# Tuning a minibinder against YneP

The target is the putative acyl-CoA thioesterase YneP from Bacillota.

Target sequence: MHVSKKEIEVRYAETDQMGIVYHANYLVWMEVGRTALIKDLGFLYSDMEKKGVLSPVVDINISYKKPLHYGETAVVHTWIEDYNGFKTVYGYHIYNPAGELSIKATSSHICVDKESFKPIQFRKAFPDWHTAYEKAKK

Starting binder: RSAEEAFADLLLSSDADPNDPAEMIAFFEKLLKALDENPYPENVAKDLKKRFKYNLGEYKKRLAAQ

Modelled complex:
């Protein structure tokens, strides 16, 4: 299993008046984590879009364990929890500076044709990317 | 069944024919309705709505050209 690790410094704009990270900003950090994971494997989402394919999110589950505060550096761990050639499930752990789990999450994505929004056969469209996901998954 | 699971089912189970503009219009209207009924993050929903509205418009042009 390949695990991508990305440090993120909490920004003032990402926090409420108490300095606590707004929950919606964790979705952005999850995207940063997915982008880093895909890049580790040698691929870019922009290359998929150039070929007329999108990967919309179809499910998100987030468990909020401990808050993160302005000025802290968080570590986002991202991996492929499951992959079947049509649907990818990403797993996420976000840790605080003390190494404690702040966020545990999953997100599910389906690759679709940009014009028709019908699911595509990822193995046929992106064979090297498919092989990398099969090797990297949990 | 969660709202996100219903959206995934619309994508995976659609039998709309891409060569039939009326079927594709109905399909994108269902997708737009599903986004309005589901508690997606606003920025994610906004991007998807923009794409669905663009595609809906393109199929409406194809239908009018028949």
């Amino acid at each position: 299993m390949h695990v991508s690790k990305k440090e993120i410094e909490v920004r003032y704009a990402e926090t409420d008046q108490m300095g606590i990270v707004y929950h919606a900003n964790y979705l952005v950090w999850m995207e940063v984590g997915r982008t880093a994971l895909i890049k580790d494997l040698g691929f870019l989402y922009s290359d998929m879009e150039k070929k007329g394919v999108l990967s919309p999110v179809v499910d998100i589950n987030i468990s909020y364990k401990k808050p993160l505060h302005y000025g802290e550096t968080a570590v986002v761990h991202t991996w492929i929890e499951d992959y079947n050639g049509f649907k990818t499930v990403y797993g996420y752990h976000i840790y605080n500076p003390a190494g404690e789990l702040s966020i545990k999450a999953t997100s599910s994505h389906i690759c679709v044709d940009k014009e028709s929004f019908k699911p595509i056969q990822f193995r046929k469209a992106f064979p090297d990317w498919h092989t990398a996901y099969e090797k990297a998954k949990k | 069944r969660s709202a996100e699971e219903a959206f995934a089912d619309l994508l995976l189970s659609s039998d709309a024919d891409p060569n039939d503009p009326a079927e594709m219009i109905a399909f994108f209207e269902k997708l737009l309705k599903a986004l309005d009924e589901n508690p997606y993050p606003e920025n994610v929903a906004k991007d998807l709505k923009k794409r669905f509205k663009y595609n809906l418009g393109e199929y409406k042009k194809r239908l009018a050209a028949q």

All structures and changes in binding described here are computational predictions, not laboratory measurements.

## Helix 1 and the binder's loops

Q: What does F7M+Y40S, in helix 1 and the second loop, do to the starting binder?

A: It causes a large predicted loss. Binder F7 originally rests on target V58, and Y40 hydrogen-bonds to that residue's backbone. The candidate has no reliable placement, perhaps because methionine lacks the ring's broad face and serine lacks tyrosine's reach.

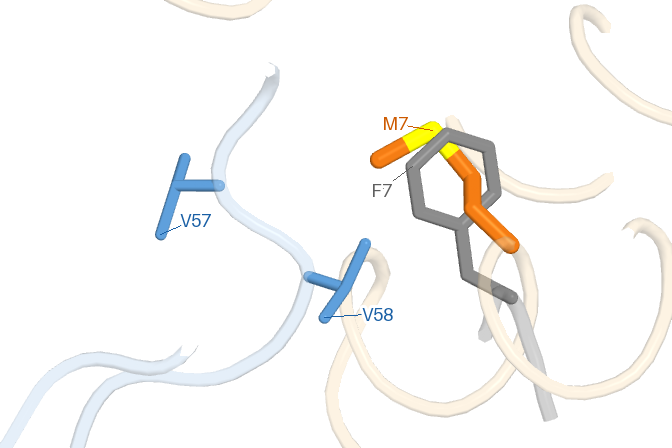
F7M is overlaid on the earlier pose near target V57 and V58, with the old side chain gray, the new one orange and target residues blue. In every panel, a dashed line is a polar contact in that particular model; only those that persist from model to model count as bonds in the text.

Q: How does D15E+P18S fare in the first loop?

A: Predicted affinity is far lower. Binder D15 only grazes target K118, while P18 sits against target S116 and K118. No dependable complex emerges. Losing proline's rigid ring may loosen the loop, though neither mutation is tested alone.

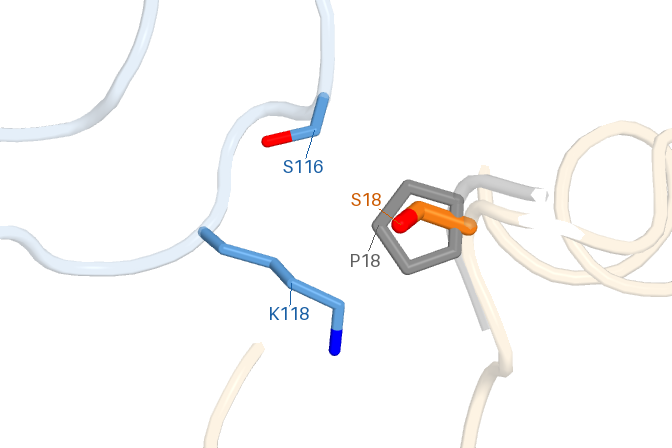
P18S is overlaid on the earlier pose beside target S116 and K118.

Q: What about D15W+F27L, in the first loop and helix 2?

A: This is a much poorer predicted binder. Both original contacts are marginal, D15 with target K118 and F27 with target S116 and F117. They do little to explain the loss, and the candidate's binding mode is uncertain.

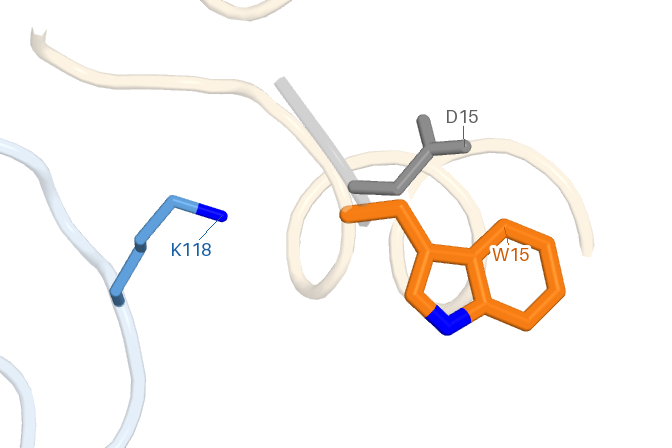
D15W appears on the earlier pose next to target K118.

## Around target S116 and F117

Q: What follows from L11Y in helix 1?

A: It is predicted to impair binding severely. Binder L11 lies against target F117, and the tyrosine version cannot be docked with confidence. A bigger ring with a polar hydroxyl may fit this hydrophobic spot badly.

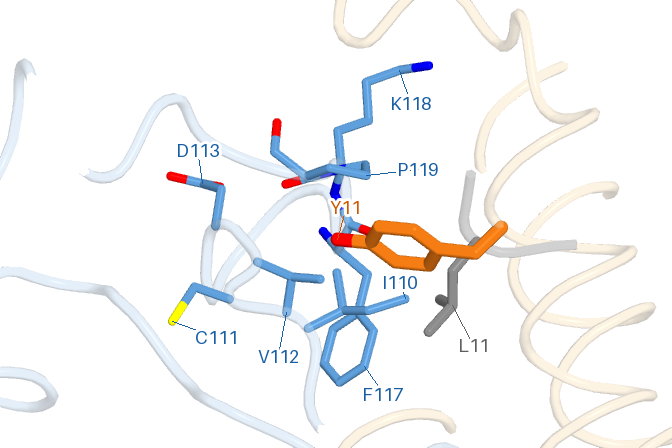
L11Y is superimposed on the earlier pose among target residues including I110, V112, F117 and P119.

Q: Does F27Y, which adds a hydroxyl in helix 2, matter?

A: Yes, the predicted loss is large, and the pose becomes unreliable. Binder F27 only brushes target S116 and F117, so its contacts offer little explanation. Burying a hydroxyl without a hydrogen-bond partner is one possible cost.

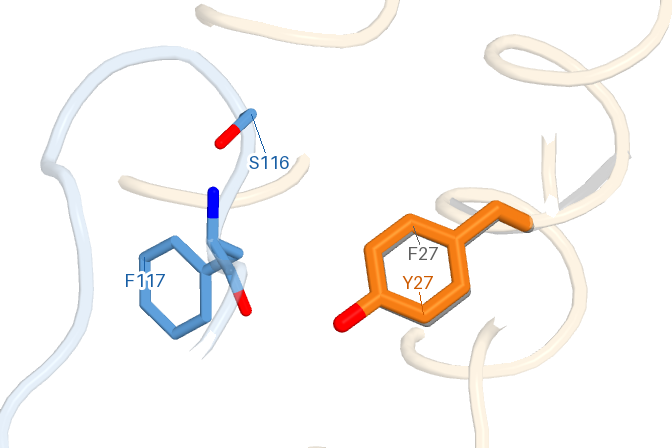
F27Y is drawn on the earlier pose with target S116 and F117.

Q: How does F28W+P41T, in helix 2 and the second loop, compare?

A: Predicted affinity falls sharply, leaving the starting binder as the current lead. There, F28 meets target F117 and P41 meets target L27. With no trustworthy pose for the candidate, crowding by tryptophan and a slacker loop both remain plausible.

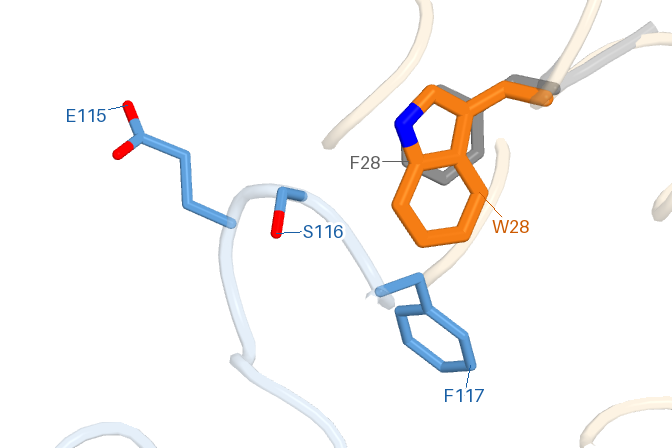
F28W is overlaid on the earlier pose near target E115, S116 and F117.

Q: And F28H on its own?

A: It brings a predicted gain and becomes the current lead. Where F28 touched target F117, H28 touches target S116. Binder F27 now engages target F117 and K118, and M24 also reaches K118, although L12 loses target P119 and P18 loses K118. The smaller, more polar ring may suit the serine and let helix 2 settle against this target loop.

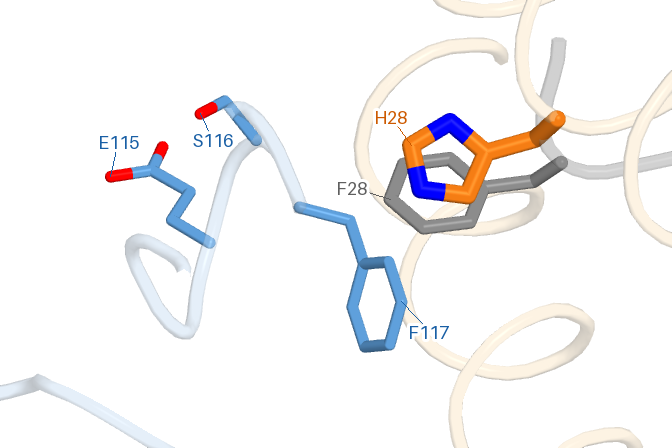
F28H is shown with target E115, S116 and F117.

## The second loop and the surrounding helices

Q: What happens with P39N+N43V, where the second loop enters helix 3?

A: The pair is predicted to improve binding and joins F28H in the current lead. Position 39 has no lasting target contact either way. Binder N43 hardly reaches target L27, whereas V43 nestles against it. That hydrophobic match may outweigh the contacts lost between binder Y59 and target S116 and between binder R62 and target E115, though P39N could also contribute.

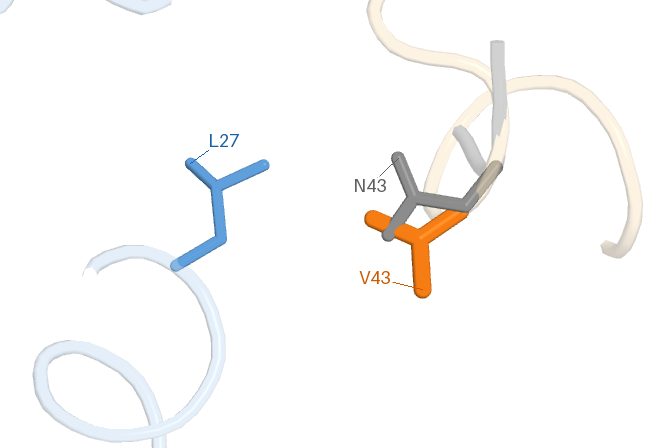
N43V is shown beside target L27.

Q: What is the effect of A3P+M24Q, in helices 1 and 2?

A: The result is a far poorer predicted binder, with no credible pose. Binder A3 has no steady target partner, but M24 lies across target S116 and K118. A polar amide may replace methionine's packing poorly, and proline could alter the start of helix 1.

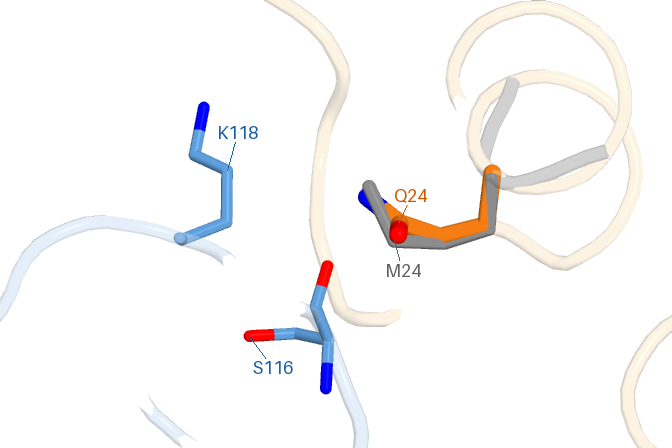
M24Q is placed on the earlier pose with target S116 and K118.

Q: How does G57A in helix 3 fare?

A: Predicted affinity is about the same, and the mutation is not kept. Neither residue makes a stable target contact. Alanine generally favors helices more than glycine does, but no benefit shows here.

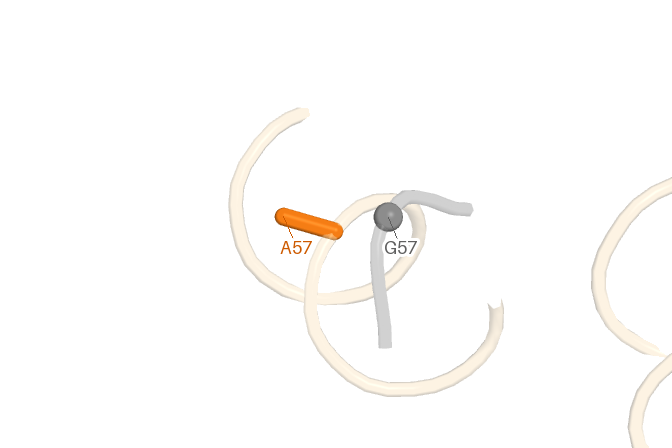
G57A is shown with no target residue close enough to draw.

Q: What does Y40T+F52Y do, in the second loop and helix 3?

A: It produces a large predicted loss. Binder Y40 both leans on target V58 and hydrogen-bonds to its backbone, while F52 contacts target F117. The new pose is unresolved. Threonine may be too short, as suspected for serine, but the hydroxyl added at 52 could also be responsible.

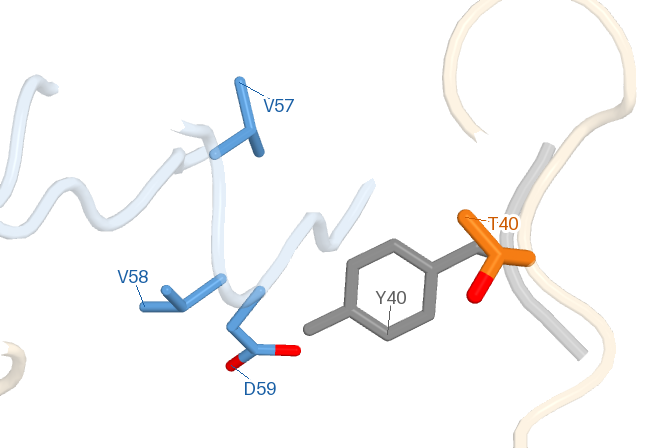
Y40T is overlaid on the earlier pose beside target V57, V58 and D59.

## The target's strands and the K114–P119 loop

Q: What comes of A8I+L11V in helix 1?

A: Predicted affinity is higher, and both mutations enter the current lead. Binder A8 touched target V58, whereas I8 reaches target K87 and I110. V11 keeps leucine's contact with target F117 and adds target P119. Nearby, binder E4 gains a salt bridge to target K87, F7 gains target F117, and L12 trades target I110 for F86, while F27 loses target K118. Enlarging one hydrophobic side chain and trimming another a turn away may seat the helix better.

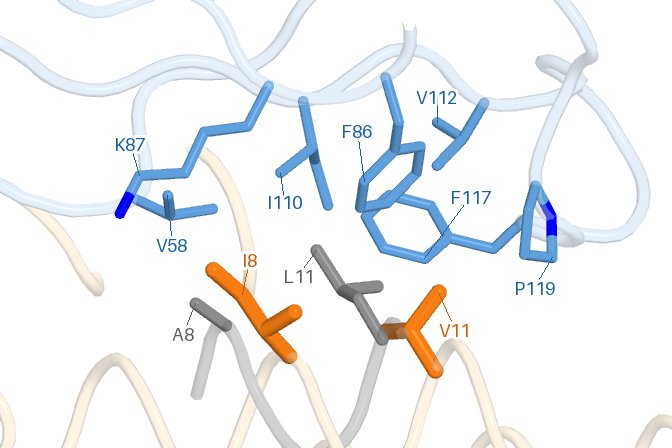
A8I+L11V is shown among target residues including K87, I110, F117 and P119.

Q: What does M24Q do alone in helix 2?

A: It is predicted to impair binding greatly. Q24 keeps methionine's contact with target S116 but loses target K118. Binder L48 and R51 also lose target F117, and Y59 loses S116, despite a new hydrogen bond from E4 to target S108. Methionine's nonpolar chain may help hold the target loop against helix 3.

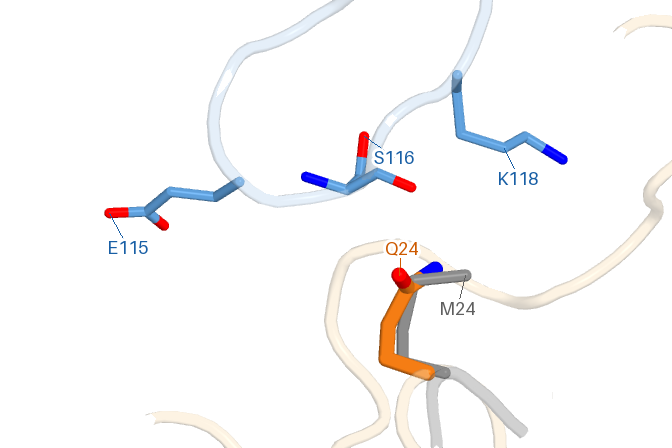
M24Q is shown with target E115, S116 and K118.

Q: And D20N+M24Q, which also removes a charge from the first loop?

A: Predicted affinity is again far below the current lead's. Binder D20 has no persistent target contact, and the candidate finds no convincing pose. Replacing M24, with its hold on target S116 and K118, is the likely cause, since that alone is so costly.

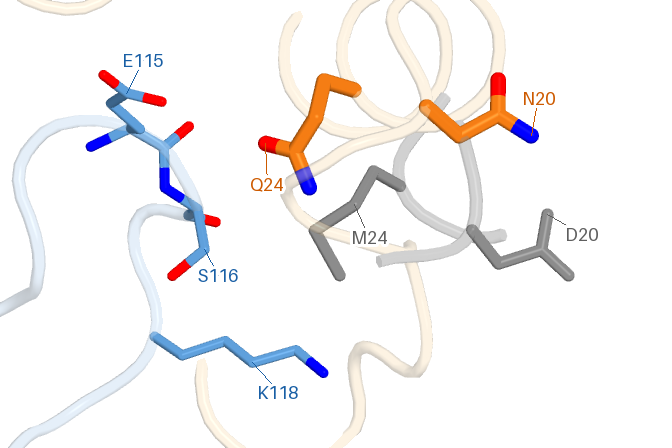
D20N+M24Q is shown with target E115, S116 and K118.

## Charged neighbors and target F86

Q: How does E4A+R51Q, in helices 1 and 3, compare?

A: Predicted binding is essentially unchanged, so the current lead stays. A4 still touches target D59 but gives up target V58 and the salt bridge to target K87, while binder I8 picks up V58. Q51 retains target L54 and loses target K114 and F117. Relieving like-charge repulsion with D59 and K114 may offset these losses.

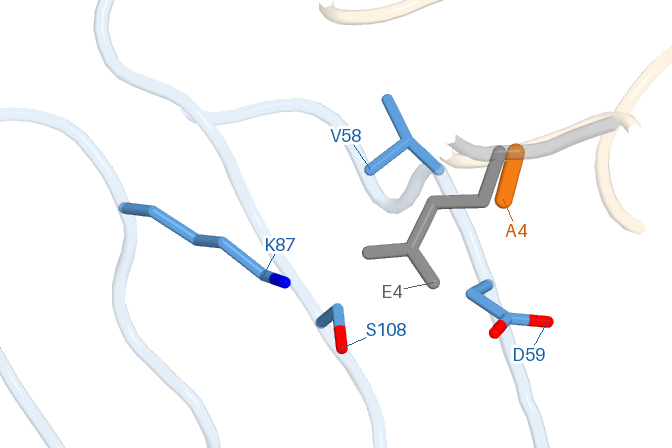
E4A is shown near target V58, D59, K87 and S108.

Q: What does L12K do in helix 1?

A: There is no clear predicted gain or loss, and it is not carried forward. Binder L12 contacts target F86 and P119, while K12 keeps only F86. Lysine's hydrocarbon stem may partly stand in for leucine.

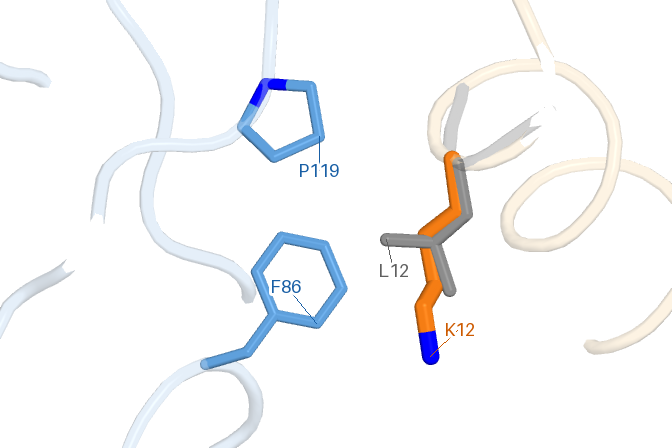
L12K is shown beside target F86 and P119.

Q: What about the charge reversals D15R+R51E, in the first loop and helix 3?

A: They make a much poorer predicted binder. Position 15 loses its faint contact with target K118, and position 51 loses target L54, K114 and F117. The binder shifts, also parting E4 from target V58, M24 from target K118 and V43 from target L27. Attraction between glutamate and K114 might be expected, but no steady contact forms. Since glutamine was tolerated at 51, negative charge may be the problem, though D15R cannot be excluded.

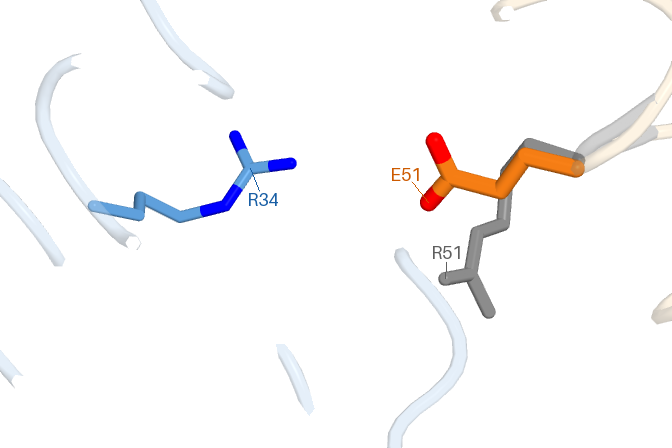
R51E is shown near target R34, with the old binder overlaid on the new pose.

Q: How does E4Q+R62Y fare, in helices 1 and 3?

A: Predicted affinity stays about level, and the current lead stands. Q4 hydrogen-bonds to target D59, giving up target V58 and the K87 salt bridge. Y62 loses arginine's salt bridge to target E115. Binder I8 gains V58, and P18 loses target S116. These changes may roughly cancel.

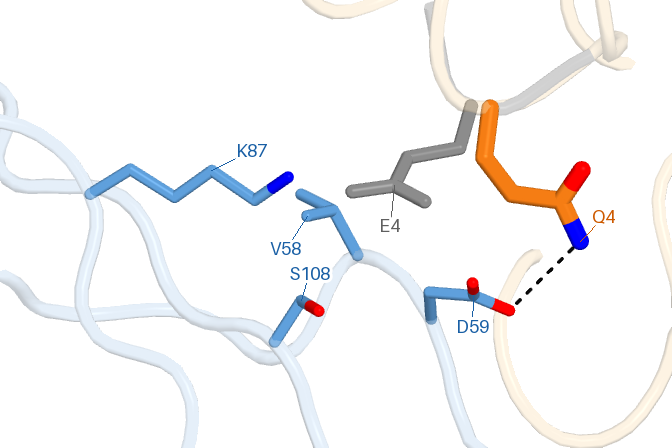
E4Q is shown with target V58, D59, K87 and S108.

## The whole interface

The best design carries A8I+L11V+F28H+P39N+N43V and is a far better predicted binder than the start, with a confidently modelled interface.

Final binder: RSAEEAFIDLVLSSDADPNDPAEMIAFHEKLLKALDENNYPEVVAKDLKKRFKYNLGEYKKRLAAQ

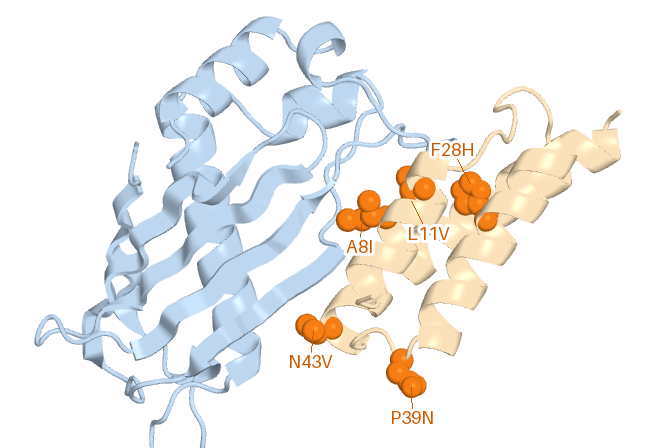
The final complex shows the target in pale blue, the binder in pale orange and the changed side chains as orange spheres.

The predictions favor surrounding target F117 with hydrophobic side chains, here binder F7, V11, F27, L31, L48 and F52. The same target loop is held by binder M24 and H28, by backbone hydrogen bonds from S14 and A16, and by N55 and Y59 bonding to its backbone. Single mutations support methionine over glutamine at 24 and histidine over phenylalanine at 28. Paired mutations suggest branched hydrophobic residues at 8, 11 and 43, facing target I110, P119 and L27 respectively, and keeping aromatic F7 and Y40 by target V58.

The predictions disfavor tyrosine at binder positions 11 and 27 and, less conclusively, short polar residues at 40 or an acid at 51. Positions 4, 12, 57 and 62 tolerate the substitutions tried, suggesting that close packing matters more to predicted affinity than the salt bridges to target K87 and E115.